The starting design is a 64-residue minibinder whose three helices lie against a largely helical surface of its target, a putative DDE superfamily endonuclease from Monocercomonoides exilis. All structures and binding effects here are computed predictions, not measurements.

Target sequence: MKEVGIVLDCTVIPSNRPGGRLEFGKKYYSGKHHIYCVKAEVGVNPKVGTASTISSIYSGSTHDFTIFKEHYPTFVQKLGGAKILAGSANIGAKPELGAIITKPVGTPELASHRVIVERFFGRLKTLFTVFRKPWLFDVVKVADYFCVACCLTNFHILQNPLTKKDAEANS

Starting binder: SPLEKLKKIIREILKNPDDYSAEESEDEDDDVKEFIESVDSVIKSLAKSSGAVEEFKKILEELT

Predicted structure:
Amino acid sequence: MKEVGIVLDCTVIPSNRPGGRLEFGKKYYSGKHHIYCVKAEVGVNPKVGTASTISSIYSGSTHDFTIFKEHYPTFVQKLGGAKILAGSANIGAKPELGAIITKPVGTPELASHRVIVERFFGRLKTLFTVFRKPWLFDVVKVADYFCVACCLTNFHILQNPLTKKDAEANS
Amino acid sequence: SPLEKLKKIIREILKNPDDYSAEESEDEDDDVKEFIESVDSVIKSLAKSSGAVEEFKKILEELT
Repeated sequence: MKEVGIVLDCTVIPSNRPGGRLEFGKKYYSGKHHIYCVKAEVGVNPKVGTASTISSIYSGSTHDFTIFKEHYPTFVQKLGGAKILAGSANIGAKPELGAIITKPVGTPELASHRVIVERFFGRLKTLFTVFRKPWLFDVVKVADYFCVACCLTNFHILQNPLTKKDAEANS
Repeated sequence: SPLEKLKKIIREILKNPDDYSAEESEDEDDDVKEFIESVDSVIKSLAKSSGAVEEFKKILEELT
């Protein structure tokens, strides 16, 4: 079995409905998470727990599979044949997309790999508390802040490896 | 651009990590101020490892 080189998951950045109601209407509501938000897909190196790829920012109503389809071409060449681990609910696609392993949510293999992604998001939110609460600034422009935050989180992880405690901040 | 503004602020923090004050960005929205305070805190943590700071500087300049 080829090695898993990246574990994918989406994270949400909460947003407020007030102040930008036309911008935050049904488009930004996530039925899955029951909040107004924007989303990003992050691919995490399972050996270290650092983010190796980050998608654009999407509205909360965007299906995770749509995000994956647009994000995948931006990192596939960097994989070098290594496999992608993602939940079948996140992808919805057959293995014809190449070296993708999809597992049902709750399987031991997926759970053990997704723990490191949850730890990454938890560390990010511990370091950058602004992402724990509704973002009031222009949500379209949040991508630059999120990208910088992920970069700094990576360097912090390299000095302070992820632990169980980190995942608790991703709740 | 928001990214170029962030890059300028981060460059100032990186010049003199011990001397920078996040309060100097008082013209920014509260969310942005909180974000910059977090950036400052993380960079101060990284400054204990000069290799990490130099590598972050490279990646920061590649962001567009």

The binder's second helix runs through the middle of the interface. Its Phe35 sits among target Phe128, Val130, Phe131, Tyr145, Val148 and Ala149, while its Glu34 forms a salt bridge with target Lys133. The first helix rests near target Asp144, and the third covers target Phe155. Each candidate is made from the template, the best design so far.

## Candidate 1

Together, p.Leu6Val, p.Phe35Met and p.Ser38Trp are predicted to diminish binding greatly. They remove the central aromatic ring and the serine hydroxyl that can hydrogen-bond to the backbone of target Leu127. No reliable pose emerges, so the new contacts are unknown.

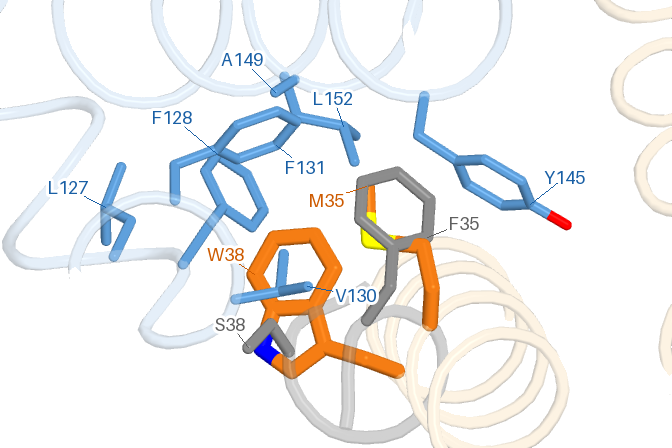
Binder p.Phe35Met and p.Ser38Trp (old side chains gray, new orange) are shown with target Leu127, Phe128 and Tyr145 (blue). In every panel, a dashed line is a polar contact in that particular model; only those that persist from model to model count as bonds in the text.

## Candidate 2

With p.Ile10Val, p.Leu46Lys and p.Phe56Asn, the design is predicted to bind much more weakly. Binder positions 46 and 56 still touch target Phe155, but polar side chains probably suit that ring less well.

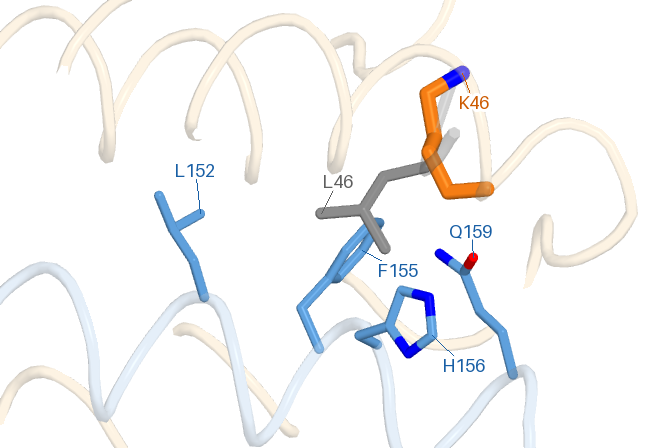
Binder p.Leu46Lys appears with target Phe155 and Gln159.

## Candidate 3

The set p.Pro2Arg, p.Phe35Trp and p.Ser38Phe is strongly disfavored by the calculation. Extra bulk at binder positions 35 and 38 may crowd target Phe128, though there is no dependable pose to confirm this.

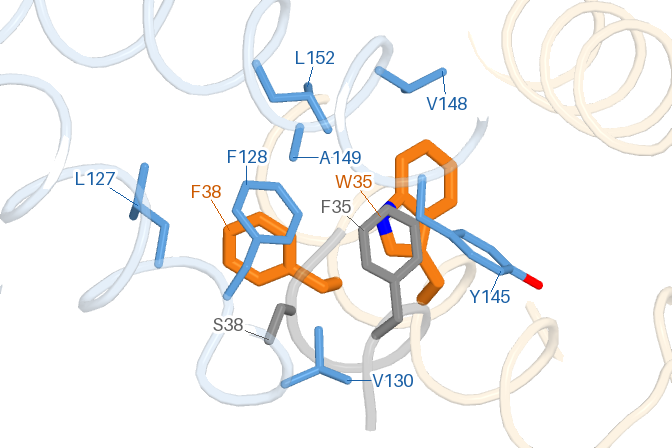
Binder p.Phe35Trp and p.Ser38Phe appear with target Phe128 and Tyr145.

## Candidate 4

Combining p.Asp29Gln, p.Ser38Asp and p.Val42Glu is expected to reduce affinity sharply. The binder shifts, and its Asp38 hydrogen-bonds to target Thr129, but its residue 29 leaves target Phe137. Binder Glu42 puts a charge against hydrophobic target Phe128 and Leu152, a plausible penalty.

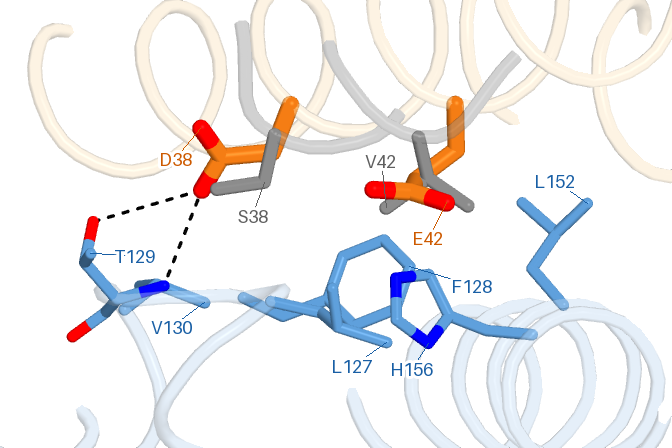
Target Phe128, Thr129 and Leu152 accompany binder p.Val42Glu and p.Ser38Asp.

## Candidate 5

Mutations p.Pro2Lys, p.Ser38Asp and p.Ser49Glu are predicted to diminish binding. Binder residue 38 moves its hydrogen bond from the backbone of target Leu127 to that of Thr129. Binder Lys2 approaches target Lys141, suggesting repulsion, and binder Phe35 loses contact with target Ala149.

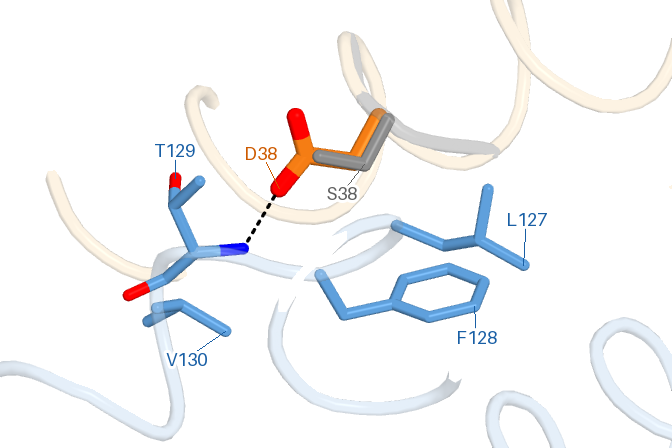
Binder p.Ser38Asp is shown with target Leu127 and Thr129.

## Candidate 6

A design carrying p.Asp31Pro, p.Ser49Thr and p.Phe56Leu is predicted to bind more weakly. Proline cannot reproduce binder Asp31's hydrogen bond to the backbone of target Leu136. A new bond from binder Thr49 to target Gln159 apparently fails to compensate.

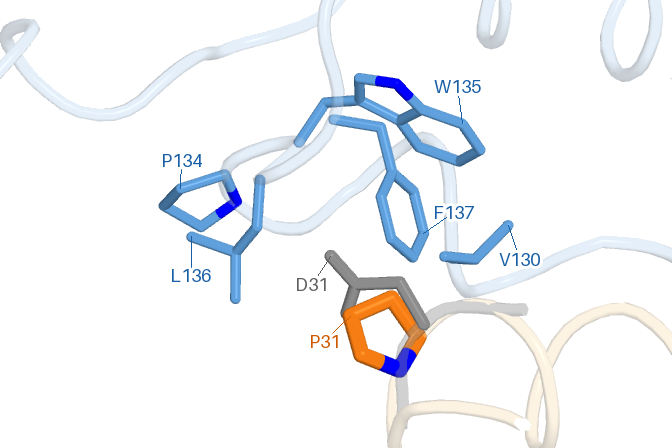
Binder p.Asp31Pro appears with target Leu136 and Phe137.

## Candidate 7

Introducing p.Phe35Ile, p.Val39Tyr and p.Ala52Val is expected to reduce affinity greatly. The binder cannot be placed reliably. Losing the central ring, or crowding target Leu152 with tyrosine, could be responsible.

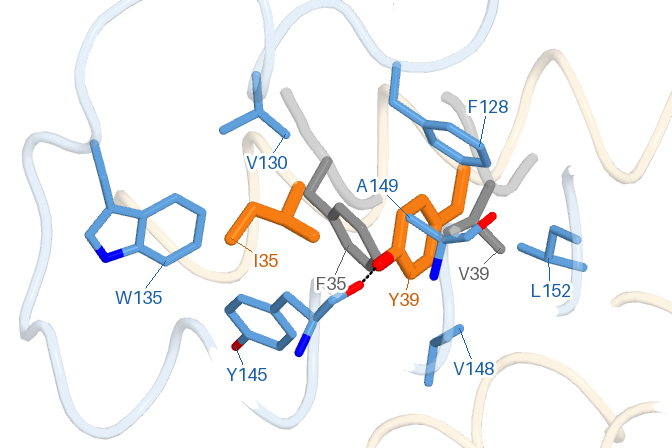
Target Phe128, Tyr145 and Leu152 accompany binder p.Phe35Ile and p.Val39Tyr.

## Candidate 8

With p.Pro2Ala, p.Val39Ile and p.Leu63Met, predicted binding is essentially unchanged. Binder Ile39 keeps contact with target Leu152, and binder Met63 reaches beyond target Cys147 to Val148 and Cys151. However, binder Phe35 loses target Val148. The starting design remains the template.

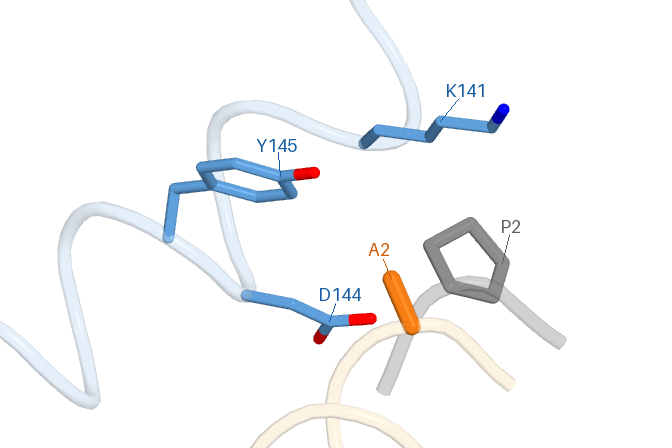
Binder p.Pro2Ala is shown with target Lys141 and Asp144.

## Candidate 9

Together, p.Val32Asn, p.Ser38Asp and p.Val42Leu are predicted to boost binding greatly. Binder Asn32 keeps valine's contact with target Tyr145 and adds a hydrogen bond to it. Binder Asp38 trades serine's bond to target Leu127 for bonds to the backbone and side chain of target Thr129. Binder Leu42 meets target Leu127, Phe128 and Leu152 as valine does, but may fill this hydrophobic patch better.

Asp38 also occurs in disfavored candidates 4 and 5, and no single mutation can take the credit. All three enter the new template.

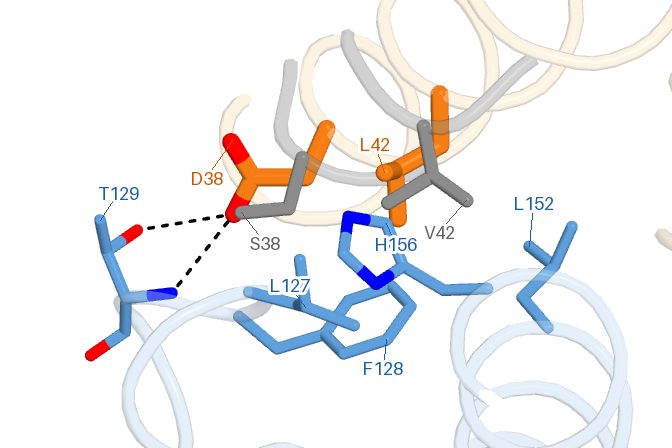
Binder p.Val42Leu and p.Ser38Asp appear with target Phe128, Thr129 and Leu152.

## Candidate 10

The set p.Asp29Met, p.Asn32Ile and p.Ala52Leu is heavily disfavored by the calculation. Isoleucine cannot supply the hydrogen bond to target Tyr145, which may matter, but the pose is too uncertain to tell.

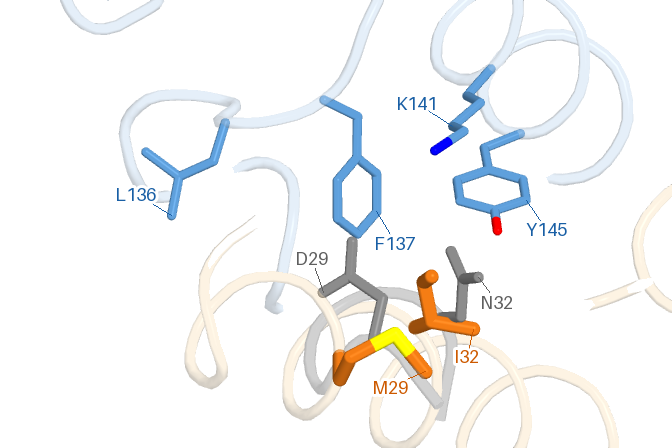
Target Phe137 and Tyr145 accompany binder p.Asn32Ile and p.Asp29Met.

## Candidate 11

With p.Asp31Leu, p.Asn32Ile and p.Leu42Met, the design is predicted to bind far more weakly. No trustworthy complex results. In the template, binder Asp31 pairs with target Lys133 and binder Asn32 bonds to target Tyr145; hydrocarbon side chains can do neither.

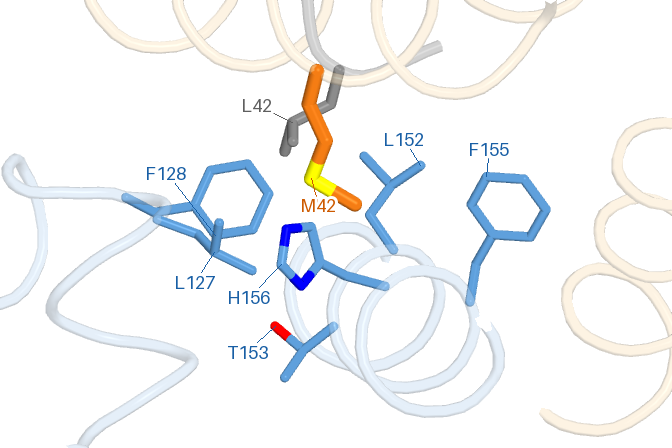
Binder p.Leu42Met is shown with target Leu127, Phe128 and Leu152.

## Candidate 12

Mutations p.Pro2Lys, p.Ile43Leu and p.Glu55Ala are expected to leave affinity about the same. Binder residue 55 exchanges target Leu158 for Phe155. The first helix loses contacts near its start but gains others with target Val148 and Leu152, perhaps an even trade. The template stays.

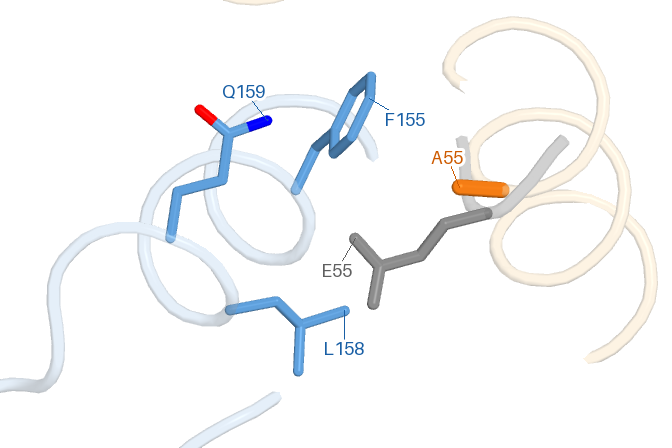
Binder p.Glu55Ala appears with target Phe155 and Leu158.

## Candidate 13

Combining p.Asp38Tyr, p.Glu55Val and p.Ile59Leu is predicted to diminish binding severely. A bulky ring replaces the carboxylate that engages target Thr129, a possible cause, although the new arrangement is unresolved.

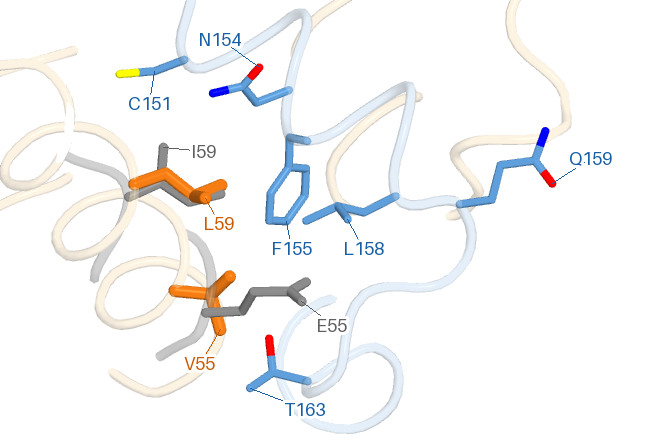
Target Asn154, Phe155 and Leu158 accompany binder p.Ile59Leu and p.Glu55Val.

## Candidate 14

Introducing p.Asp29Leu, p.Asp31Ser and p.Leu63Val is expected to reduce affinity steeply. The binder loses the charge facing target Lys133 and shortens the side chain reaching target Ser52, Ile54 and Cys151. Without a credible pose, either explanation is tentative.

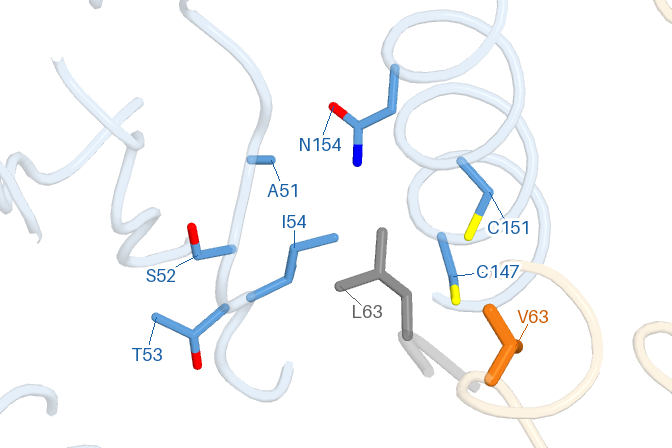
Binder p.Leu63Val is shown with target Ser52, Ile54 and Cys151.

## Candidate 15

A design carrying p.Asp31Ser, p.Leu42Val and p.Leu46Met is predicted to bind much more weakly. The salt bridge from binder residue 31 disappears, and binder Met46 keeps target Phe155 but loses His156 and Gln159. Binder Val42 retains leucine's partners, so its contacts reveal no obvious fault.

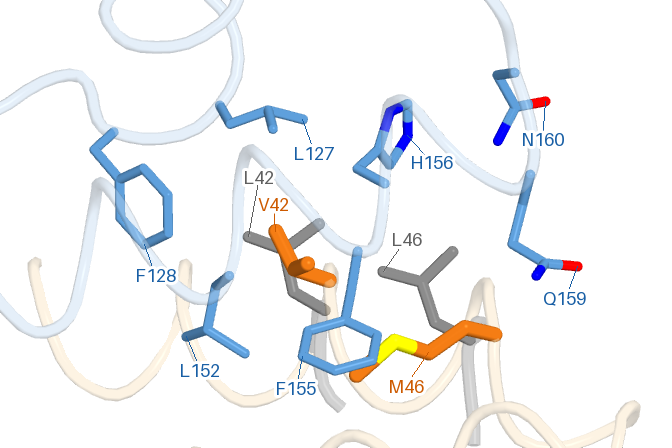
Binder p.Leu42Val and p.Leu46Met appear with target Leu152, Phe155 and His156.

## Candidate 16

The set p.Phe35Ile, p.Leu46Ile and p.Leu63Thr is strongly disfavored by the calculation. Each new side chain branches next to the backbone, which tends to suit helices poorly and may spoil packing on target Phe128, Phe155 or Cys151. The binder's placement is uncertain.

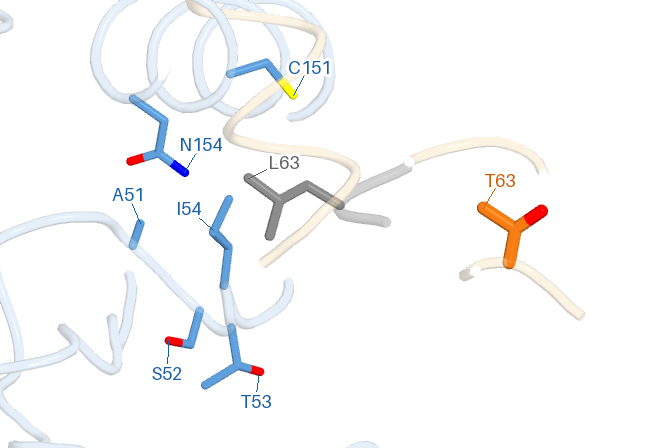
Binder p.Leu63Thr, laid onto the template's pose, appears with target Ser52, Ile54 and Cys151.

## Candidate 17

Together, p.Asp27Arg, p.Asp38Tyr and p.Leu63Ile are predicted to diminish binding greatly. No convincing pose is found. Tyrosine at binder position 38 and early branching at 63 are both recurring suspects, but their effects cannot be separated.

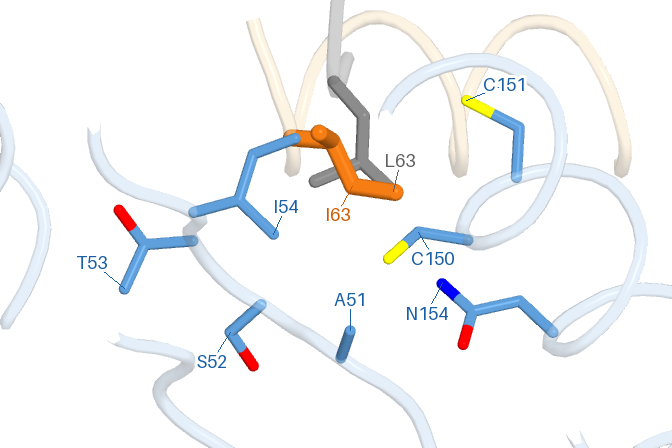
Target Ser52, Ile54 and Cys151 accompany binder p.Leu63Ile.

## Candidate 18

Combining p.Glu28Gln, p.Ser45Lys and p.Leu60Tyr is expected to enhance affinity. Binder residue 28, previously without a steady partner, now meets target Leu136, while binder Lys45 only grazes target Gln159. The larger binder Tyr60 keeps target Cys151 and adds Cys147.

The pose also shifts: binder Pro2 and Leu3 lose contacts, while binder Ile10, Ile13 and Leu14 gain them. Broader packing may explain the benefit. All three mutations are kept.

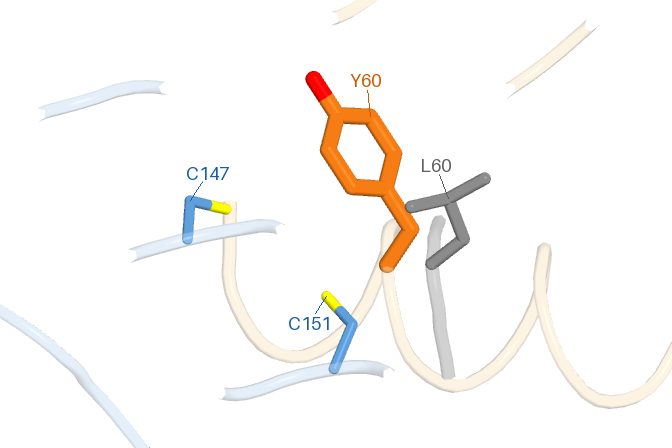
Binder p.Leu60Tyr is shown with target Cys147 and Cys151.

## The resulting design

Candidate 18 is the best overall and is predicted to bind far more tightly than the start. It carries p.Glu28Gln, p.Val32Asn, p.Ser38Asp, p.Val42Leu, p.Ser45Lys and p.Leu60Tyr.

Final binder: SPLEKLKKIIREILKNPDDYSAEESEDQDDDNKEFIEDVDSLIKKLAKSSGAVEEFKKIYEELT

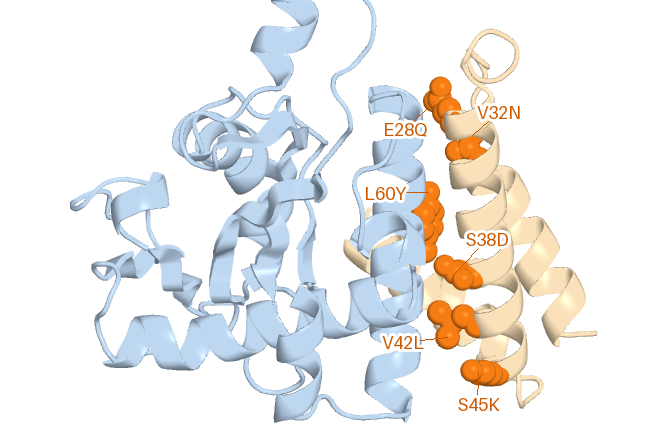
The final complex shows the target in pale blue, the binder in pale orange and the mutated side chains as orange spheres.

## What the target wants

The predictions favor a hydrophobic core bordered by specific polar contacts. The core uses binder Phe35 among target Phe128, Val130 and Tyr145, aliphatic binder residues 39 and 42 on target Leu152, and binder Leu46 and Phe56 on target Phe155. Binder Tyr60 and Leu63 extend this surface around target Cys151.

At the border, the favored design has acidic binder residues 34 and 38 engaging target Thr129, and binder Asp31 facing the target loop from Lys133 to Leu136. Binder Asn32 lies against target Tyr145, although their hydrogen bond is absent from the final model.

The predictions argue against replacing binder Phe35 or Asp31, placing an aromatic ring at 38, adding charge at 42 or 46, or using isoleucine at 32. At binder position 63, methionine appears tolerated, whereas valine, threonine and isoleucine occur only in disfavored candidates. Because the mutations always come in groups, each preference remains an inference.